# Side-chain replacements in a minibinder against a HEAT repeat protein

The target was a HEAT repeat domain-containing protein from Gammaproteobacteria, possibly a single domain of the full protein.

Target sequence: MSRERVSKGKIIQKKDEKVIKVLLTLKPEVSGDEFVSTFIKEFPSDWERVKKRYKEHERLTPKGKSHPMALPHQYLLNASKKIREQYANGKDLNELLIEFNTPKPKFVEETPKDIDKLMNKIQDLSSYEVRIEAVNKLGKFKCEKSILALTKCLSDDPVFDVRDTAYQRLIRFGCSINKPSKGQPYIDPEIQFKLQNVKSQLKDGFSQEKFTIKFKTMYPTEFDLQRYHQKNRFKHWLKSMIDNLPKT

The site comprised a target loop running from Q184 to P189, the helical residues E190 to F193 just after it, and further helical surface including Q226, Q230, W237, M241 and N244, followed by a loop at L245 and P246. The binder was a 70-residue helical minibinder.

Starting sequence: DDEFLRGFMERYVYSMAMHAKASGRRVSSRRILRYARRKLTPEEYRRYRRYYYRQKREFARKHGLEGVLV

This is the structural model for those sequences.
Amino acid sequence: MSRERVSKGKIIQKKDEKVIKVLLTLKPEVSGDEFVSTFIKEFPSDWERVKKRYKEHERLTPKGKSHPMALPHQYLLNASKKIREQYANGKDLNELLIEFNTPKPKFVEETPKDIDKLMNKIQDLSSYEVRIEAVNKLGKFKCEKSILALTKCLSDDPVFDVRDTAYQRLIRFGCSINKPSKGQPYIDPEIQFKLQNVKSQLKDGFSQEKFTIKFKTMYPTEFDLQRYHQKNRFKHWLKSMIDNLPKT
Amino acid sequence: DDEFLRGFMERYVYSMAMHAKASGRRVSSRRILRYARRKLTPEEYRRYRRYYYRQKREFARKHGLEGVLV
Repeated sequence: MSRERVSKGKIIQKKDEKVIKVLLTLKPEVSGDEFVSTFIKEFPSDWERVKKRYKEHERLTPKGKSHPMALPHQYLLNASKKIREQYANGKDLNELLIEFNTPKPKFVEETPKDIDKLMNKIQDLSSYEVRIEAVNKLGKFKCEKSILALTKCLSDDPVFDVRDTAYQRLIRFGCSINKPSKGQPYIDPEIQFKLQNVKSQLKDGFSQEKFTIKFKTMYPTEFDLQRYHQKNRFKHWLKSMIDNLPKT
Repeated sequence: DDEFLRGFMERYVYSMAMHAKASGRRVSSRRILRYARRKLTPEEYRRYRRYYYRQKREFARKHGLEGVLV
């Protein structure tokens, strides 16, 4: 004999967003009862859905059994408790609303067929852009090799944006890890020595273009770091450094 | 032996300060001396630190690094 079943699915669409919107009109020390009263005024359709779902539980639960749904007022108290506590403790509700509205990239628990190619790309010493692209692709696949590679990038990559991208992907996988430090501004105590060595491999009268190619070949990690830190000023930075090298 | 200390300062302090200058930044004496402590023995470092502070102002003037080397 078939019985009518209690409806499934969300009672309150965008629940956390709506809780925050109500709290933005209230003081941090607001009572739970005042919150509920205000929520009901702002979102009467959601209130009706809460009451309807509760009535379904009451009507459709077998005689002599209980159901897990709290009374409608208590349901709203329970549904809002975490955010109300955060607000009472000084959390900025607008920041929290932004966090809820920010899409999060998804992943699958599979090993990608091109895993070995991605592993090679995260080792491209001369291009943080290539490494970031590979980190993001690895972050779509929660598997042993991806976790290992992302963890190594997080700990070892000299470029902060690579470390931070790996961190974000590992957090999404549910890994327990520490946020990377941005660190101090990049200053290489040996940069003059490295650039003098590059100059020594070029004929007098070299172009900056030829210098740049040789620099990348001889010191790919330093080249990459300087591109990352200097951005669109890289060519100007390099010219300044070359102009300050000893004449041979 | 002041020749060693001068050579060390010219090699590494100049490199760090010029890198900072070309990058539109400053570099502190604390950061410079932290690097020296890693490269030198404790005795060499104590001698170098005294030499560095004695020479810092003239070194900065000589290389146009006033305002960069702090």

Every structure and binding effect described here was predicted by computation, and none was measured. Each variant was made from, and compared with, the baseline, meaning the best design up to that point.

## S23→A

Replacing binder S23 with alanine greatly reduced predicted binding. The serine, in helix 1, had hydrogen-bonded to target Q230, and the variant could not be placed reliably on the target. Alanine lacks the hydroxyl, so that small polar link was probably important.

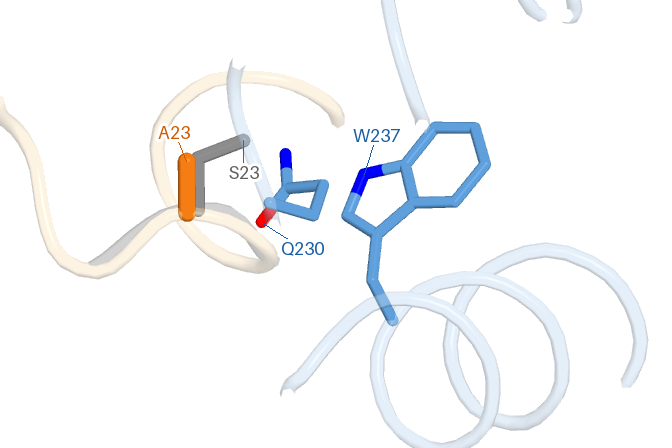
S23→A overlaid on the baseline pose near Q230 and W237, with the old side chain gray, the new one orange and target residues blue. These views use one predicted model apiece and draw its polar contacts as dashes; the text follows the consensus of the predictions, so the two can differ.

## Y12→R

Arginine at binder position 12, in helix 1, was disfavored by the calculation. The tyrosine had rested against target P189, whereas the variant had no dependable bound arrangement. Aromatic rings stack well on proline, and a flexible, charged chain was likely a poor substitute.

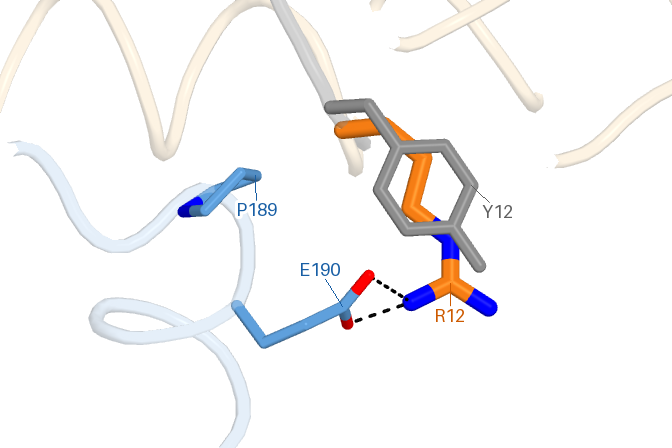
Y12→R beside target P189 and E190.

## M16→Q

The M16→Q variant was predicted to bind far worse. Binder M16, in helix 1, had lain against target I187 and P189, and with glutamine the modelled docking became uncertain. The side chains are similar in length, which suggested that this nonpolar patch tolerated a polar amide badly.

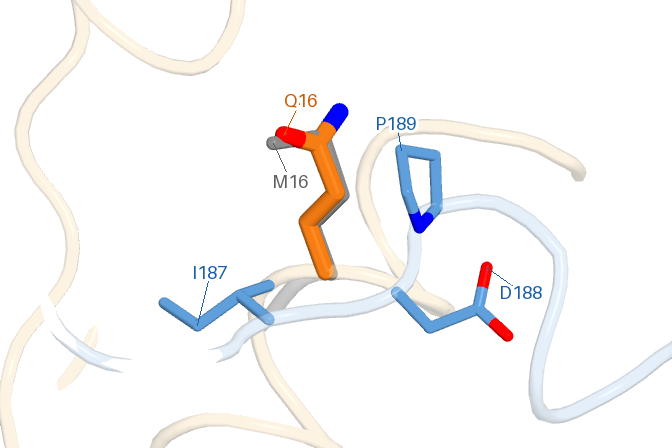
M16→Q overlaid on the baseline pose near target I187, D188 and P189.

## Y14→F

Predicted binding was essentially unchanged by Y14→F in binder helix 1. Both rings packed against target Q192, so the hydroxyl appeared dispensable. Elsewhere, binder R25 lost its hydrogen bond to the backbone of target Y186, at no evident cost. Tyrosine was retained.

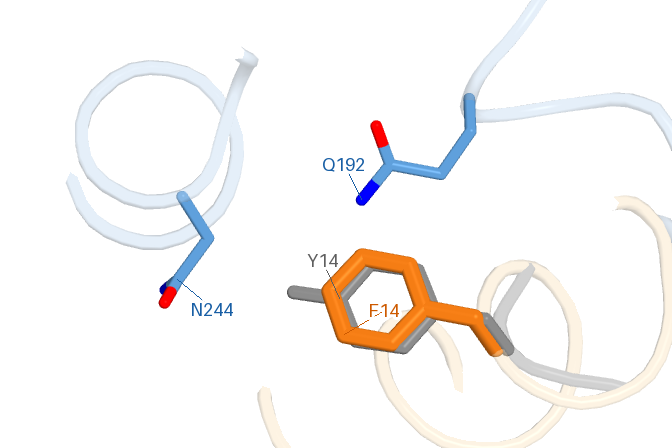
Y14→F beside target Q192 and N244.

## S15→K

Lysine in place of binder S15 was predicted to weaken binding sharply. From helix 1, the serine had hydrogen-bonded to the target backbone at D188, P189, I191 and Q192 while nestling against P189 and Q192. No credible complex emerged with lysine, which was probably too long for such close quarters.

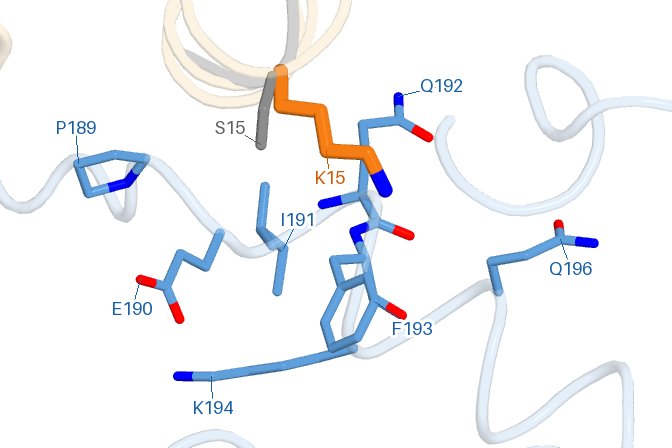
S15→K overlaid on the baseline pose near target residues P189 to K194.

## S15→P

Proline at the same position was also strongly disfavored, and the calculation settled on no reliable binding mode. Although compact, proline has neither a hydroxyl nor a backbone NH to donate to the target backbone. It may also have distorted helix 1.

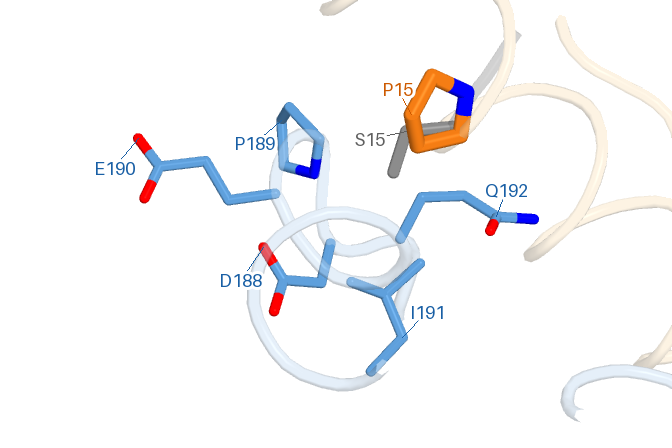
S15→P overlaid on the baseline pose near target residues D188 to Q192.

## Y12→F

With phenylalanine at binder position 12, predicted binding stayed about level. The new ring met target P189 as tyrosine had. Together with the arginine variant, this pointed to the ring as the useful feature. The baseline kept tyrosine.

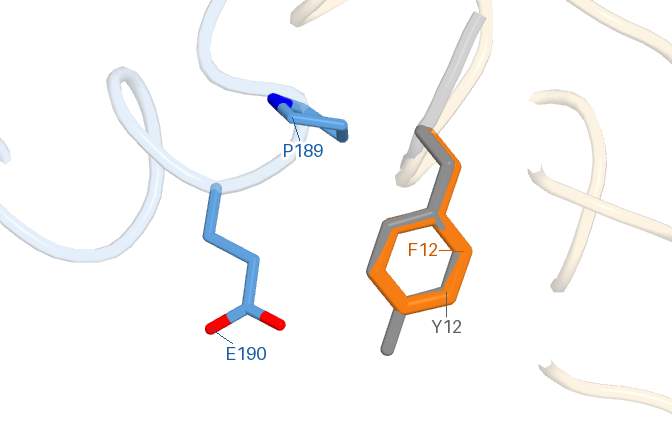
Y12→F beside target P189 and E190.

## R57→A

R57→A, in binder helix 3, made little difference to predicted binding. Neither residue touched the target persistently. The contact of binder Y12 with target P189 dropped out, as did the bond from binder R25 to target Y186, without shifting the outcome. The replacement was not kept.

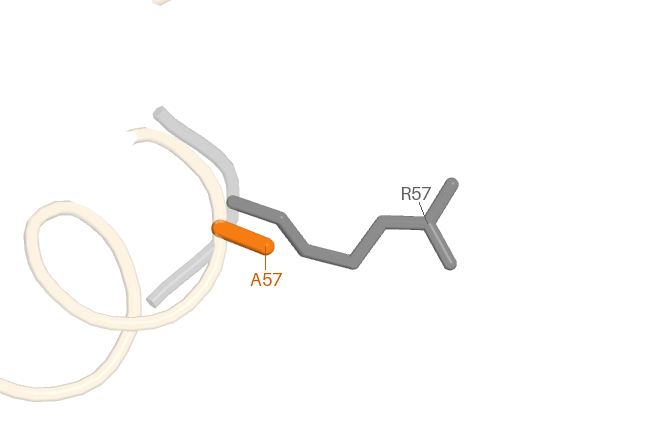
R57→A, with no target residue near enough to draw.

## Y14→R and Q55→N

Together, Y14→R and Q55→N improved predicted binding, and this variant became the baseline. In binder helix 1, Y14 had leaned on target Q192, whereas R14 reached P246 and hydrogen-bonded to the backbone of N244. Binder M18 also gained contact with Q192. Position 55, in helix 3, had no lasting target contact before or after. Arginine's length and hydrogen-bond donors offered a plausible explanation, but neither replacement was tested alone, so the gain belonged to the pair.

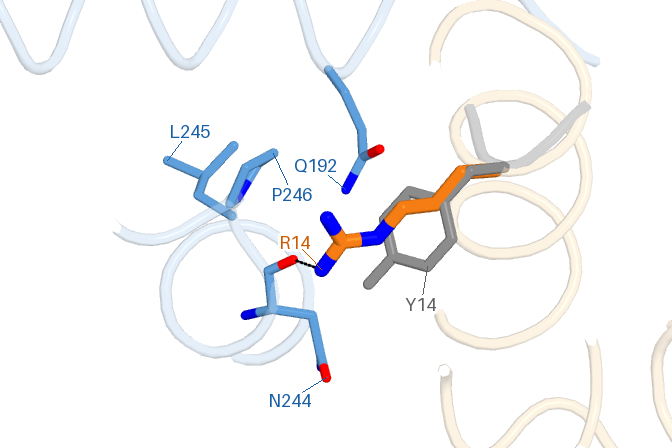
Y14→R beside target Q192, N244, L245 and P246.

## R11→P

A large loss of predicted binding followed R11→P in binder helix 1. In the baseline, R11 formed a salt bridge with target E190 and packed against F193. Proline kept only the F193 contact. Binder Y12 also lost touch with target P189, and binder R14 with target P246. The missing charge and a disturbed helix could both have contributed.

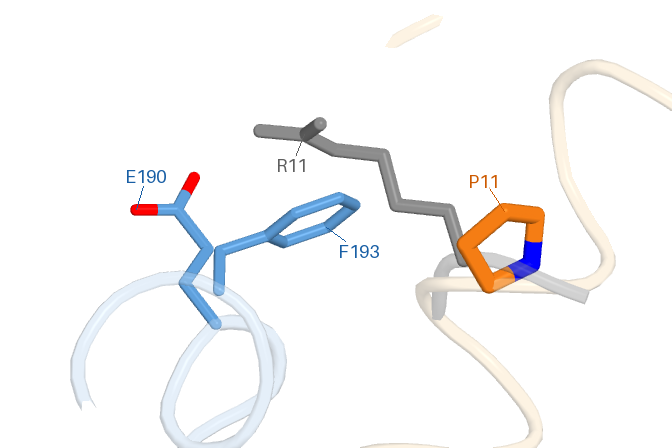
R11→P beside target E190 and F193.

## V13→A

V13→A was predicted to strengthen binding and was carried into the baseline. Although this position lay in binder helix 1, neither side chain made sustained contact with the target, so the contacts did not explain the gain. Alanine suits helices better than β-branched valine and might have steadied the binding helix.

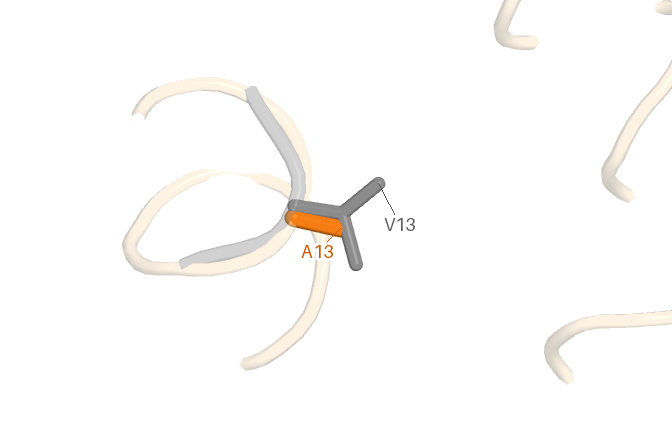
V13→A, with no target residue within drawing range.

## Y35→M

Methionine at position 35, in binder helix 2, left predicted binding about the same. Like tyrosine, it packed against target P189, suggesting that either could supply the nonpolar surface. Target Q192 gained hydrogen bonds with binder R14 and the backbone of binder E10, but lost its contact with binder M18. Y35 remained in the baseline.

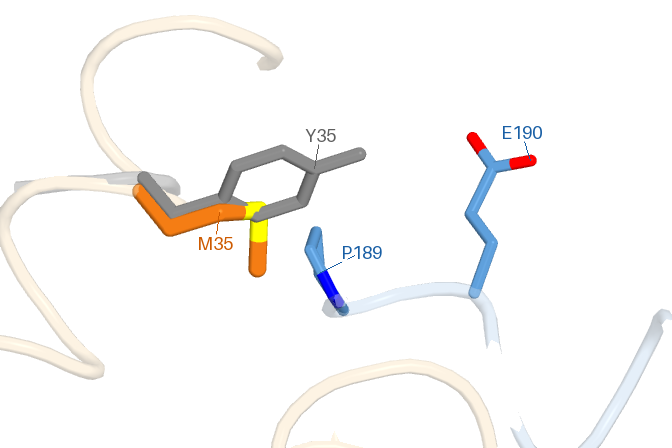
Y35→M beside target P189 and E190.

## A22→W

The calculation heavily disfavored tryptophan at binder position 22. The alanine, in helix 1, had fitted against target W237 and M241, and the variant lacked a trustworthy docked structure. Those neighbors could suit a hydrophobic group, but there was probably no room for an indole.

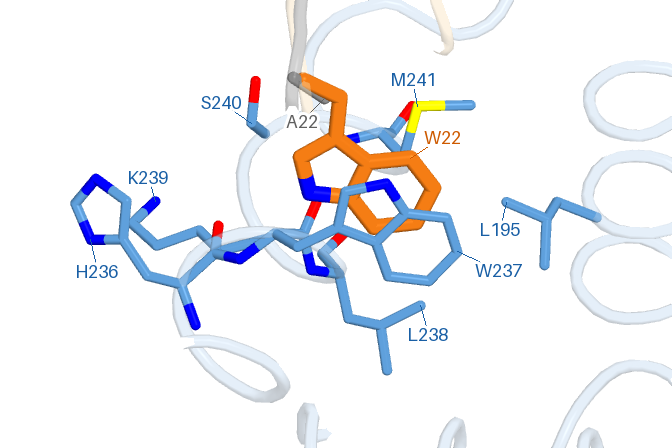
A22→W overlaid on the baseline pose near target W237, S240 and M241.

## S15→E

Predicted binding fell steeply with glutamate at binder position 15. The baseline serine hydrogen-bonded to the target backbone at P189, I191 and Q192, while the variant's placement was unresolved. A carboxylate is larger and cannot donate to backbone carbonyls. With lysine and proline also disfavored, the position appeared to need a small hydrogen-bond donor.

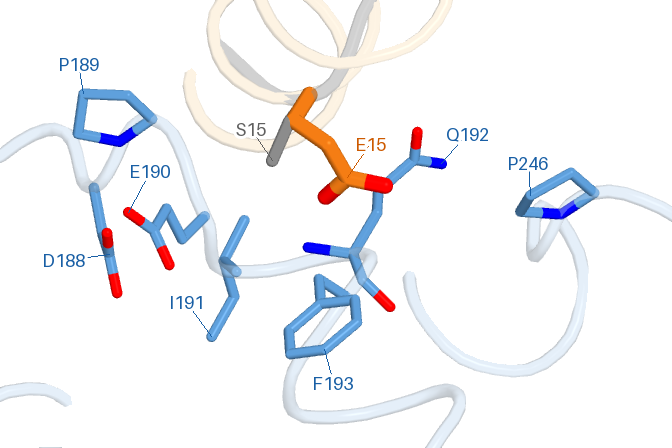
S15→E overlaid on the baseline pose near target residues D188 to F193 and P246.

## R14→I

The R14→I variant was predicted to bind much worse. Binder R14 had spanned target Q192 and P246, but isoleucine only grazed Q192. A new hydrogen bond from binder Y35 to target E190 did not compensate. Tyrosine, phenylalanine and arginine all extend farther, so this short, branched side chain may have lacked the reach.

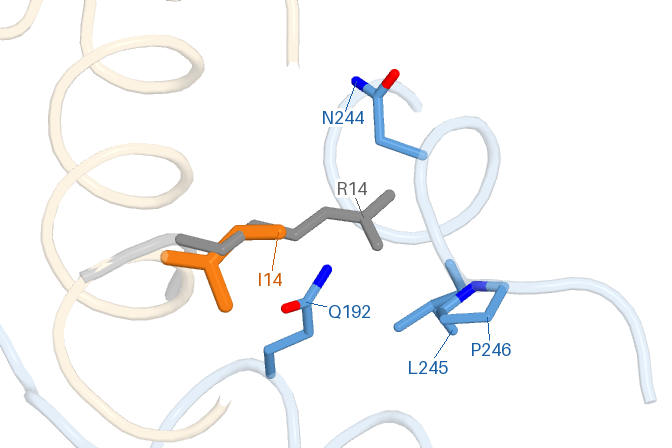
R14→I beside target Q192, N244, L245 and P246.

## H19→Y

H19→Y, in binder helix 1, severely reduced predicted binding. The histidine had been surrounded by target Y186, I187, D188, I191 and W237, and hydrogen-bonded to Q226 and the D188 backbone. Tyrosine gave no convincing bound structure. Its longer ring probably overfilled the pocket and could not reproduce the bonds made by the imidazole nitrogens.

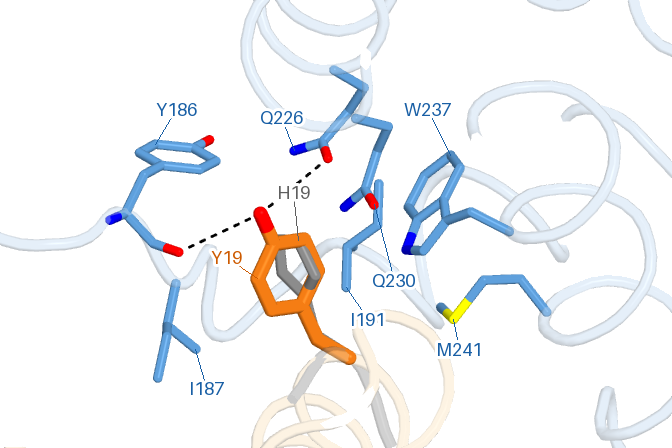
H19→Y overlaid on the baseline pose near target Y186, I187, I191, Q226 and W237.

## R25→L

Leucine at position 25, in a binder loop, was favored by the calculation and entered the baseline. Arginine had hydrogen-bonded to the backbone of target Y186, whereas leucine only brushed P185, Y186 and I187. Meanwhile, binder R31 gained contact with target Q184, and binder Y35 hydrogen-bonded to target E190. The R25 bond had seemed expendable in earlier variants. Removing a charge near R31 might have helped, though leucine's own faint contacts did little to explain the gain.

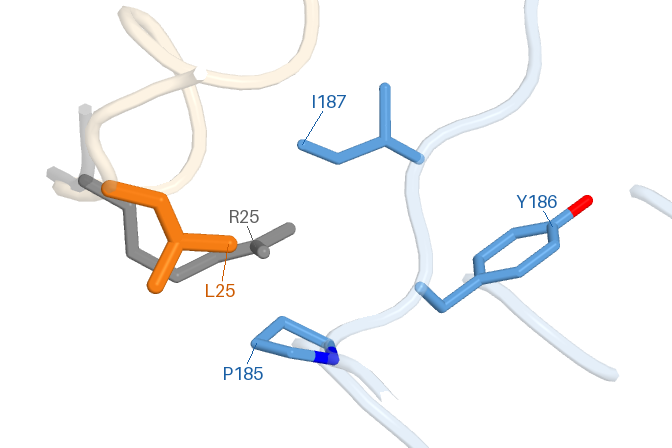
R25→L beside target P185, Y186 and I187.

## The resulting design

The best design overall carried V13→A, Y14→R, R25→L and Q55→N. It was predicted to bind far better than the starting design, and its interface was modelled with confidence.

Final sequence: DDEFLRGFMERYARSMAMHAKASGLRVSSRRILRYARRKLTPEEYRRYRRYYYRNKREFARKHGLEGVLV

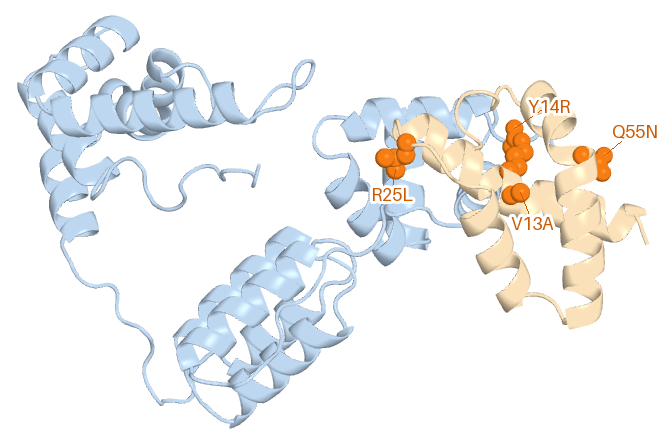
The final complex, with the target pale blue, the binder pale orange and side chains that differ from the start as orange spheres.

## What the predictions favored at this site

Binder helix 1 carried most of the interface. The predictions favored a small donor, S15, against the target backbone from D188 to Q192, and H19 in the pocket by target I191, Q226 and W237. They also favored a small A22 against target M241 and the S23 hydroxyl toward target Q230.

Target I187 and P189 called for nonpolar cover, supplied by M16 and an aromatic ring at binder position 12. Tyrosine or methionine served at position 35. Binder V27 and R31 also lay against I187, but were never varied. Position 14 appeared to need reach, with arginine extending from target Q192 to N244 and P246, while R11 lay against target F193. Alanine at 13 and leucine at 25 were favored despite little or no direct contact.

The calculations argued against bulkier residues at binder positions 15, 19 and 22, proline at 11 or 15, and polar or charged replacements at 12 and 16. They also disfavored a short branched residue at 14 and loss of the hydroxyl at 23.